# Reshaping a nanobody against a Thiothrix HPt domain

The surface this nanobody covers is built from helices of an HPt domain-containing protein from Thiothrix. It combines a hydrophobic patch with two glutamates and a polar stretch of histidine, lysine and serine. All structures and binding effects described here are computed, not measured.

Target sequence: MTAHSPINATTYAELQEIMADEFAEIIDFFITDTESSLKLLQHCVDTQDSAQVGTICHKLKSSSKIIGAFELAEFTRLLEDYKDHQNQTAAALHISQMREEFSRVLTWLKQQPAIA

Starting nanobody: EVQLVESGGGVVQPGGSLRLSCAASGFTSSLSLMYWYRQAAGIERELIAAINIYGNTKYVDSVKGRFTISRDNSENTMYLQMNSLRAEDTGLYYCARVVFFQDVEEALEGDIDSWGQGTLVTVSS

Predicted starting complex, target first:
């Protein structure tokens, strides 16, 4: 695994410029929303609610792309497919990948001046 | 918590113009994909225009060239300039938003997290 940023710096900087004074709040909202979503996603996978997994992933994929977390967005897209194939083993893998990548995202975000 | 408030509706003659406004409050208001929907009597409400934070837009064919959606991110306000109004444009116009969404093609009505209460546009002679 190459050591590369979990967040695209150009995308992140552009968002910071656009959001100006709202930026810190936007990032806090993303973090809180993603934490809540991951808990709900785990529950939905455990209870085999593939339709709701699809709904949650659709929105989370978009928010991940907006902040530049493209790898998180890709794992989210893969978990979104659970609504179609209902493969429990694949869903467990993809939610695990999302958690690991979100942990990398959180670490990176905490190193940024606007957040810390 | 987000609140959307529409204004600018009214009664106009065919061929007339109106400018609708949608004021948004709450955090993340500028990081939203914003929509105008309309609902004529007895019909399901329909998307008519969308705009993202970057100014990318989408319109339904029936309003292209007549309606212009725009937004002022510093004022957290979206507008719909409606020109060359026709009787079939009569209806209740809603603003709506999807927080953390920018792709004008991918958002679904079920993704919408906030709706305004609507402003009535009546086009009649």
């Amino acid at each position: 695994m190459t050591a590369h940023s979990p967040i695209n710096a150009t995308t992140y900087a552009e968002l910071q410029e656009i959001m100006a004074d709202e930026f810190a709040e936007i990032i806090d909202f993303f973090i809180t929303d993603t934490e809540s979503s991951l808990k709900l996603l785990q529950h939905c996978v455990d209870t085999q609610d593939s339709a709701q997994v699809g709904t949650i992933c659709h929105k989370l994929k978009s928010s991940s792309k907006i902040i530049g977390a493209f790898e998180l967005a890709e794992f989210t897209r893969l978990l979104e497919d659970y609504k179609d194939h209902q493969n429990q083993t694949a869903a467990a893998l993809h939610i695990s990948q999302m958690r690991e990548e979100f942990s990398r995202v959180l670490t990176w975000l905490k190193q940024q001046p606007a957040i810390a | 918590e987000v609140q959307l408030v529409e204004s600018g509706g009214g009664v106009v003659q065919p061929g007339g113009s109106l400018r609708l406004s949608c004021a948004a409050s709450g955090f993340t208001s500028s990081l939203s994909l914003m929509y105008w929907y309309r609902q004529a009597a007895g019909i399901e409400r329909e998307l008519i225009a969308a705009i993202n934070i970057y100014g990318n837009t989408k319109y339904v064919d029936s309003v292209k060239g007549r309606f212009t959606i725009s937004r002022d991110n510093s004022e957290n306000t979206m507008y719909l300039q409606m020109n060359s109004l026709r009787a079939e444009d009569t209806g209740l116009y809603y603003c709506a938003r999807v927080v953390f969404f920018q792709d004008v093609e991918e958002a679904l009505e079920g993704d919408i997290d906030s709706w305004g209460q609507g402003t009535l546009v009546t086009v009649s002679s």

Residues are numbered sequentially along each chain, without an antibody numbering scheme. Each variant is made from and compared with the baseline, the best design so far. Substitutions are always in the binder.

## V98L and D111T

In the binder's CDR3 loop, Val98 grazes target Lys59, and Asp111 hydrogen-bonds to target His58. In the model, the pair seems strongly unfavorable to binding. No reliable pose emerges, so loss of the histidine bond is only a possible cause.

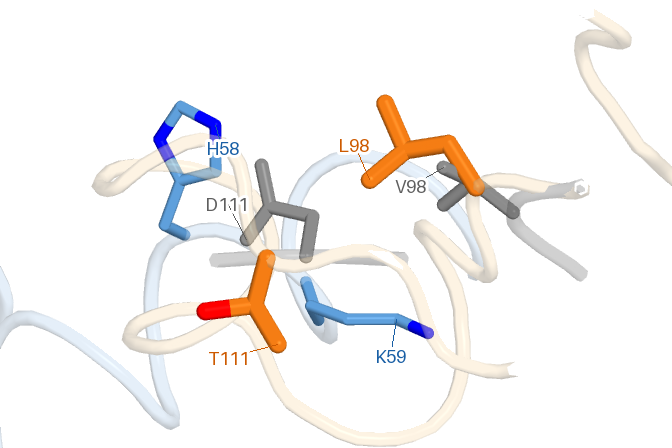
V98L and D111T laid onto the earlier pose near target His58 and Lys59, with old side chains gray, new ones orange and target residues blue. Dashes in these pictures mark polar contacts in a single prediction; the discussion ignores those that don't recur across predictions.

## F100R and F101S

Binder Phe100, in CDR3, nestles among target Ile26, Phe29, Phe30, Ser63 and Ile66, with a backbone hydrogen bond to Ser62. Its neighbor Phe101 lies against target His58 and Ser62. These substitutions are expected to weaken binding. The binder cannot be placed with confidence, but charged arginine probably suits the hydrophobic patch poorly, and serine covers little surface.

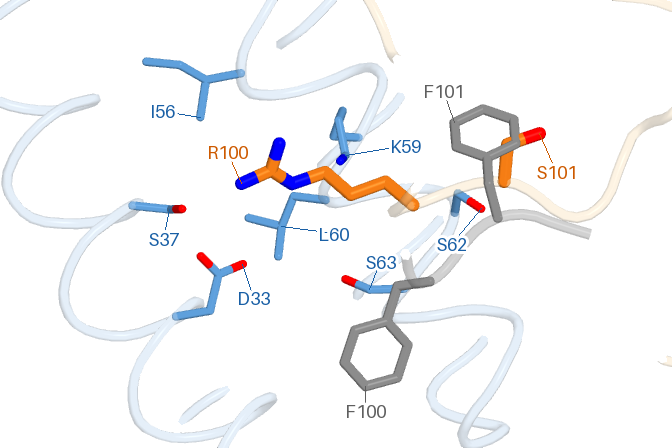
F100R and F101S laid onto the earlier pose near target Lys59, Ser62 and Ser63.

## S29N and V99F

Binder Ser29, in CDR1, brushes target Glu22, while Val99 in CDR3 rests on target Phe29. Together the substitutions make predicted binding stronger, and both enter the baseline.

The new side chains keep the same partners. Elsewhere, binder Glu106 gains a salt bridge to target Lys61, binder Asp113 loses one to target Lys59, and binder Leu31 leaves target Leu15. Aromatic packing against target Phe29 may explain the gain, though neither substitution is tested alone.

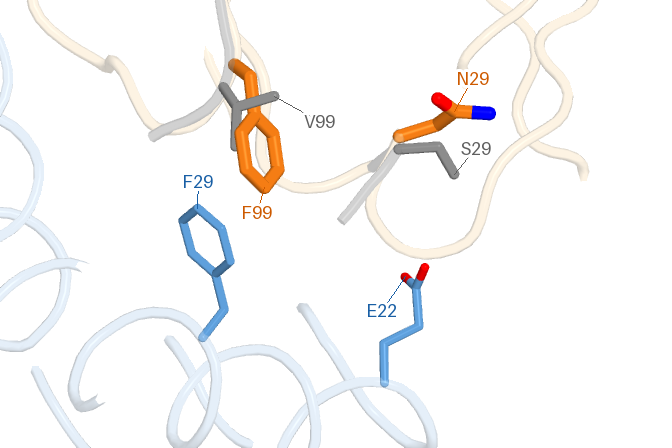
S29N and V99F with target Glu22 and Phe29.

## S30T and F100M

Binder Ser30 hydrogen-bonds to target Glu22, and binder Phe100 spans the hydrophobic patch. The predicted effect on affinity is detrimental. Thr30 loses the bond, while Met100 keeps the backbone bond but packs only against target Phe29 and Ser63. A flexible chain apparently covers this patch less fully than a ring.

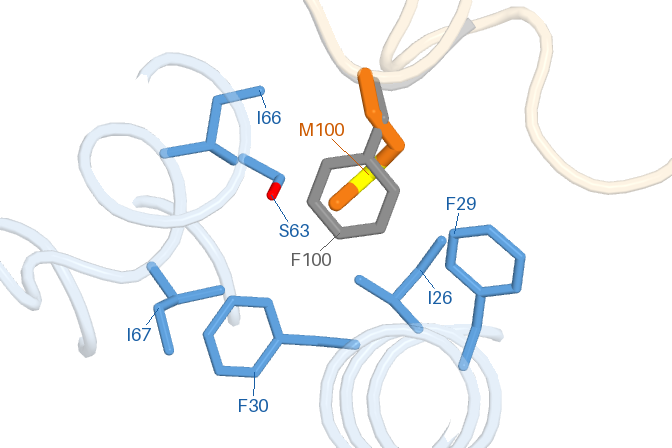
F100M with target Ile26, Phe29, Phe30 and Ile66.

## S30T and Y54F

Binder Ser30 bonds to target Glu22, and Tyr54 in CDR2 leans on target Glu14 and Ile18. This pair appears unfavorable to modelled binding. Thr30 only skims target Met19 and Glu22, and Phe54 retains just target Ile18. Both S30T variants lose the glutamate bond, suggesting that the added methyl group disturbs the hydroxyl's position.

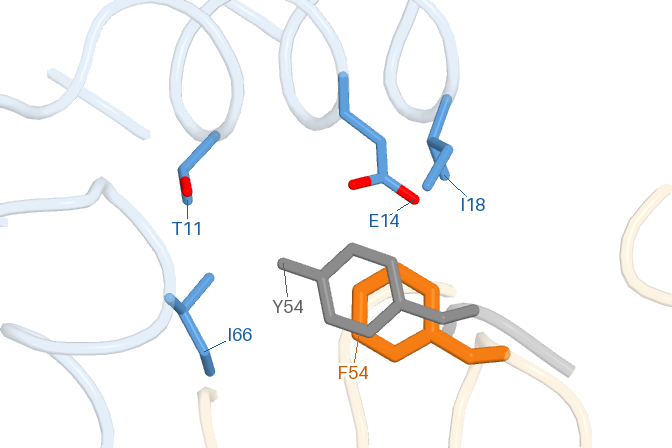
Y54F with target Glu14 and Ile18.

## Y54F and E106D

Binder Tyr54 contacts target Glu14 and Ile18, while Glu106 in CDR3 pairs with target Lys61. The substitutions are expected to weaken binding greatly. Phe54 keeps both partners this time. Asp106 has a backbone hydrogen bond to target His58 in place of the salt bridge, and binder Ser30 loses its bond to target Glu22. Aspartate may be too short to reach the lysine.

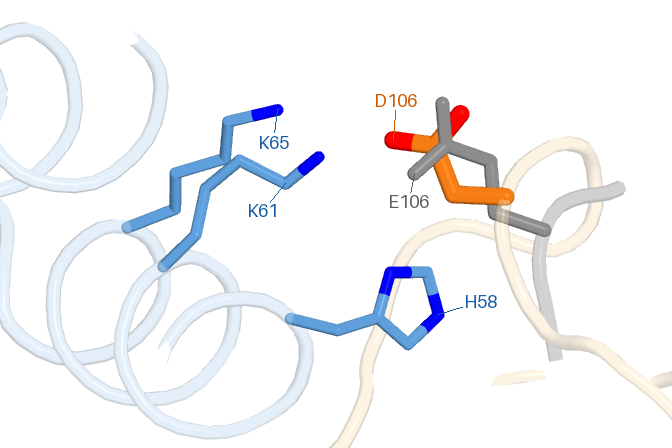
E106D with target His58, Lys61 and Lys65.

## F101N and E106Y

In the baseline, binder Phe101 covers target His58, Lys59 and Ser62, and binder Glu106 bridges to target Lys61. Replacing both makes computed binding much weaker. Asn101 touches and hydrogen-bonds to target Ser62, and Tyr106 does likewise with target His58. These new bonds probably cannot repay the loss of a broad ring contact and a charge pair.

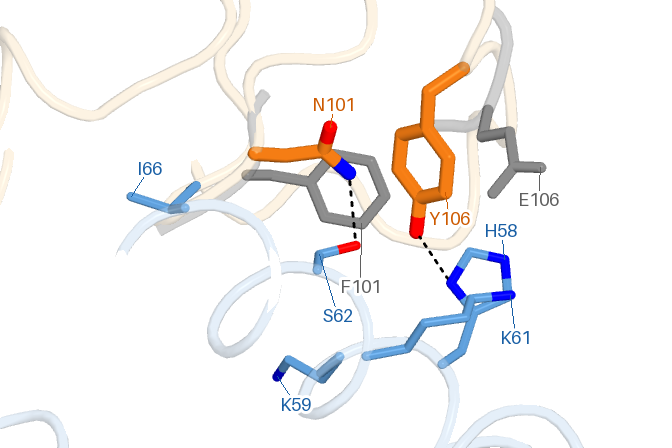
F101N and E106Y with target His58, Lys59, Lys61 and Ser62.

## F27L and F101Y

Binder Phe27, in CDR1, sits against target Glu25, and binder Phe101 against target His58, Lys59 and Ser62. The expected effect on affinity is detrimental. Tyr101 preserves the packing and adds a hydrogen bond to target His58, but Leu27 hardly reaches target Glu25. Binder Ser30 and Asp111 also lose their hydrogen bonds. The new hydroxyl may compete with Asp111 for the histidine.

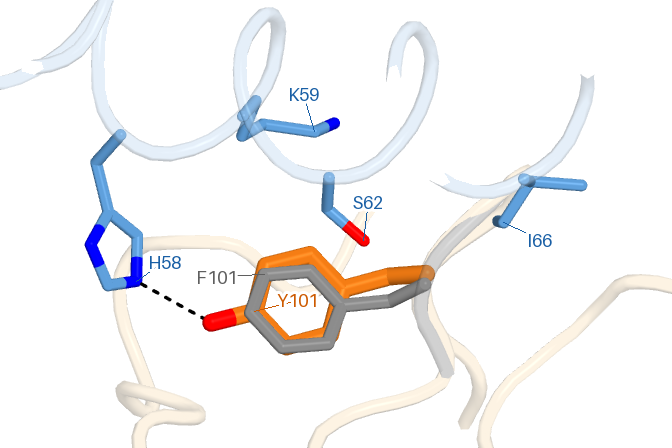
F101Y with target His58, Lys59 and Ser62.

## S30G and L31Y

In CDR1, Ser30 bonds to target Glu22, and Leu31 tucks against target Met19 and Ile26. The pair seems unfavorable to predicted binding. Gly30 merely grazes target Met19, while Tyr31 shifts to target Leu15, Ile18 and Ile66. Glycine has no hydroxyl to offer the glutamate, and tyrosine may be too large for leucine's site.

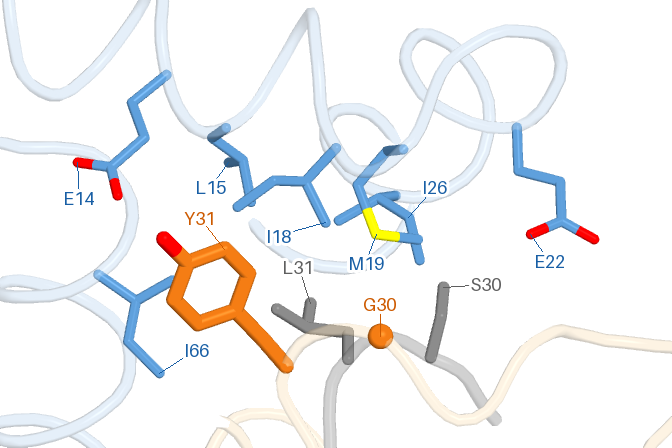
S30G and L31Y with target Leu15, Ile18, Met19, Glu22 and Ile26.

## F101G and E106D

Binder Phe101 lies across target His58, Lys59 and Ser62, and binder Glu106 pairs with target Lys61. This variant is expected to bind far more weakly. It yields no trustworthy pose, although removing the ring and shortening the acid plausibly deprive CDR3 of two supports.

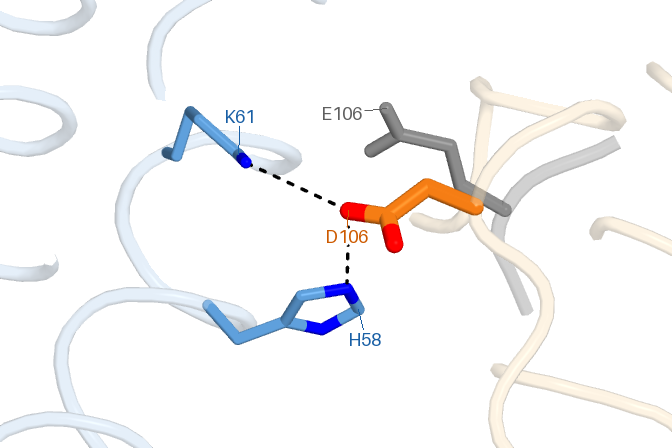
E106D with target His58 and Lys61.

## Y54W and D111W

Binder Tyr54 meets target Glu14 and Ile18, while binder Asp111 bonds to target His58 and rests against Lys59. Two tryptophans make modelled binding much weaker. The pose is too uncertain to explain why, but both variants that replace Asp111 fare badly, consistent with a small acid suiting this basic spot.

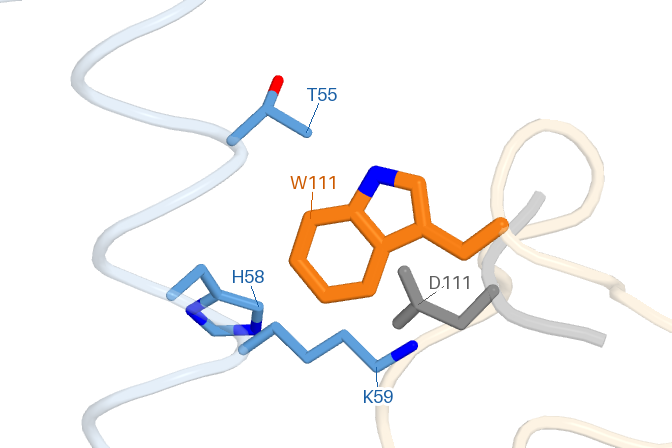
D111W with target Thr55, His58 and Lys59.

## F27M and F100H

Binder Phe27 contacts target Glu25, and binder Phe100 occupies the hydrophobic patch. The computed effect on affinity is severely detrimental, and no dependable pose results. Histidine keeps a ring at position 100, but probably one too small and polar for these surroundings.

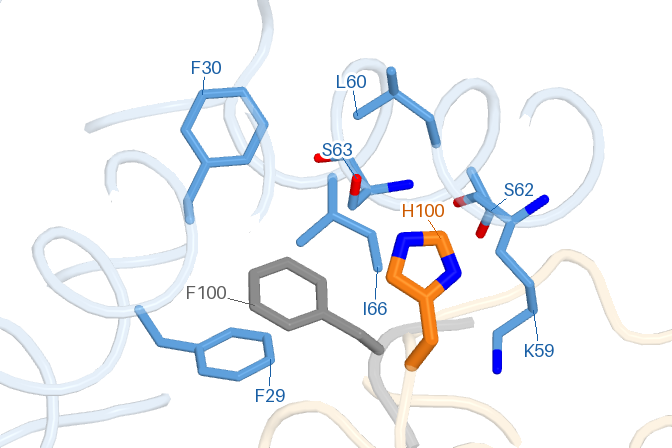
F100H laid onto the earlier pose near target Phe29, Phe30, Ser63 and Ile66.

## L33V and Q102L

Binder Leu33, in CDR1, has no consistent target contact, while Gln102 in CDR3 rests on target Ile66. In the model, this pair appears strongly favorable to binding, and both substitutions join the baseline.

Val33 still lacks a steady partner, and Leu102 stays on target Ile66. Binder Asn29 now packs against target Glu22 and Ile26 and hydrogen-bonds to the Glu22 backbone. Binder Thr28 leaves target Ile26, and binder Glu106 loses its bridge to target Lys61. Matching leucine to a hydrophobic isoleucine is a plausible benefit, but Val33 could also help by repositioning CDR1.

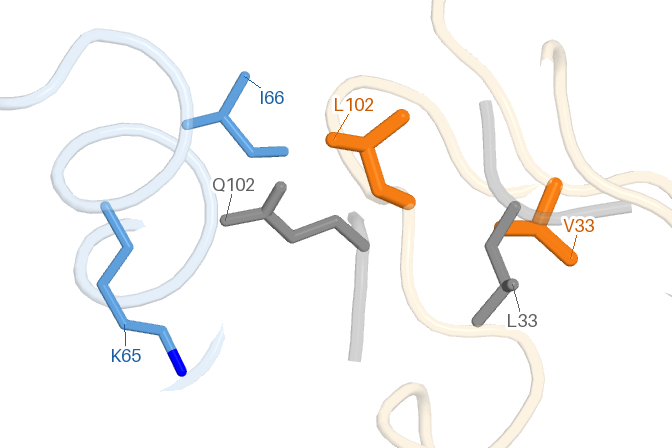
L33V and Q102L with target Lys65 and Ile66.

## F100M and F101G

Binder Phe100 now also reaches target Ile67, and binder Phe101 still covers target His58, Lys59 and Ser62. The substitutions make predicted binding much weaker. Met100 retains only target Phe29, Ser63 and Ile66, without the backbone bond, and Gly101 just brushes target Ile66. Binder Phe27 and Asn29 lose contacts too, suggesting that the two rings help seat CDR1.

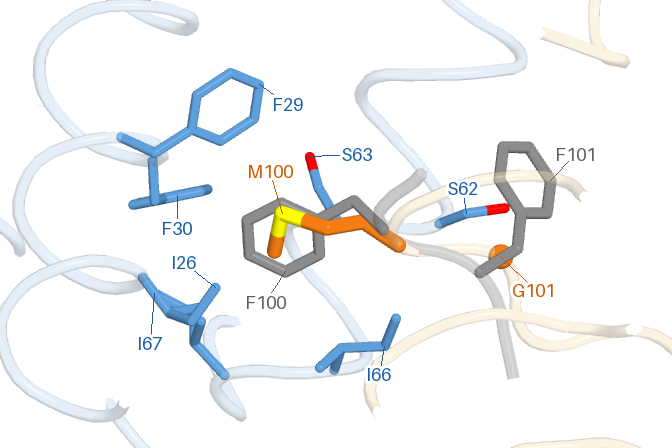
F100M and F101G with target Phe29, Ser62, Ser63 and Ile66.

## L31A and F101A

Binder Leu31 touches target Leu15, Met19 and Ile26, while binder Phe101 lies on the stretch around target His58. The expected effect on affinity is highly detrimental. Ala31 contacts only target Ile66, and Ala101 scarcely meets target Ser62 and Ile66. Binder Asn29 and Ser30 lose their bonds to target Glu22, and binder Glu106 loses the salt bridge it makes to target Lys65 in this baseline. Alanine is probably too small to fill either site.

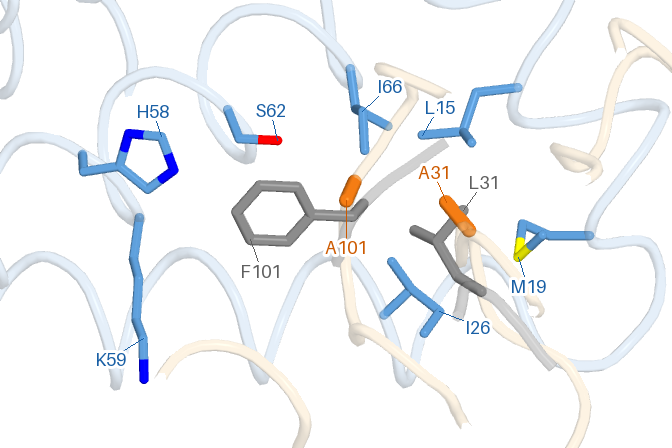
L31A and F101A with target Leu15, Met19, Ile26, His58 and Ser62.

## N29S and F100M

Binder Asn29 hydrogen-bonds to target Glu25 and the Glu22 backbone, and packs against Glu22 and Ile26. Binder Phe100 fills the hydrophobic patch. This pair seems unfavorable to computed binding. Ser29 makes only glancing contacts, and Met100 gives up target Phe30, Ile66 and Ile67. Binder Phe27 also leaves target Phe29, and binder Ile53 leaves target Met19. Reduced contact at either substituted position could account for the result.

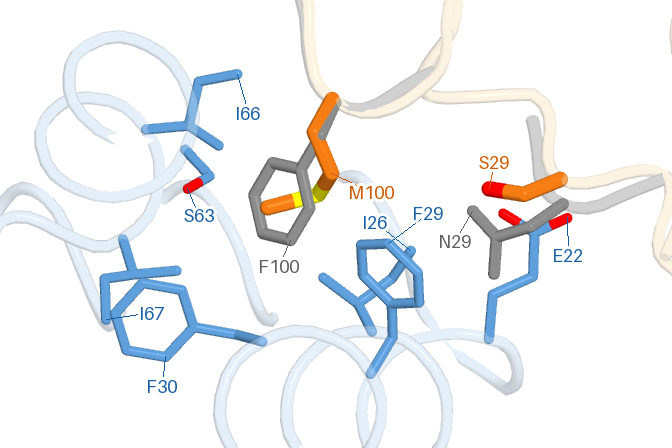
N29S and F100M with target Glu22, Ile26, Phe29 and Phe30.

## The design with S29N, L33V, V99F and Q102L

The best design carries these four substitutions. It has a confidently modelled interface and is predicted to bind far better than the starting nanobody.

Final sequence: EVQLVESGGGVVQPGGSLRLSCAASGFTNSLSVMYWYRQAAGIERELIAAINIYGNTKYVDSVKGRFTISRDNSENTMYLQMNSLRAEDTGLYYCARVFFFLDVEEALEGDIDSWGQGTLVTVSS

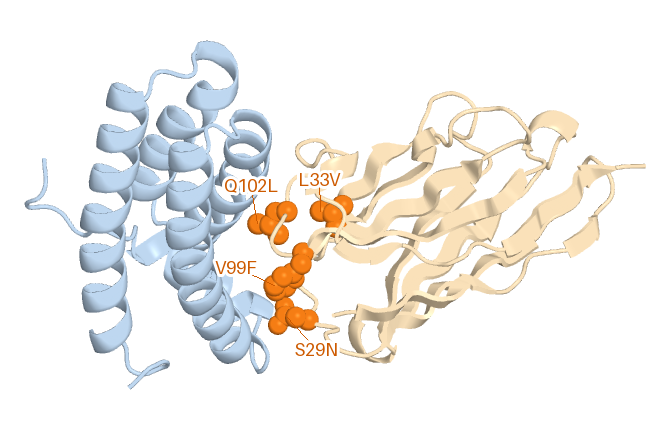
The whole final complex, with the target pale blue, the binder pale orange and side chains that differ from the start as orange spheres.

## What this target wants from a binder

The predictions favor a hydrophobic run in CDR3. Binder Phe100 spreads across target Ile26, Phe29, Phe30, Ile66 and Ile67, and binder Phe101 covers target His58, Lys59 and Ser62. Flanking them, an aromatic at position 99 meets target Phe29, and a leucine at 102 meets target Ile66. Binder Phe27, Leu31, Ile53 and Tyr54 extend the packing.

Around this core, the favored polar groups are binder Asn29 and Ser30 for target Glu22, binder Asp111 for target His58, and a glutamate at binder position 106 long enough to reach a target lysine.

Because substitutions come in pairs, individual preferences remain inferences. Still, every variant that replaces binder Phe100 or Phe101 is predicted to bind worse, even with tyrosine at 101. The predictions also discourage replacing binder Ser30, Tyr54, Glu106 or Asp111, making Leu31 much larger or smaller, and trading broad packing for an extra hydrogen bond.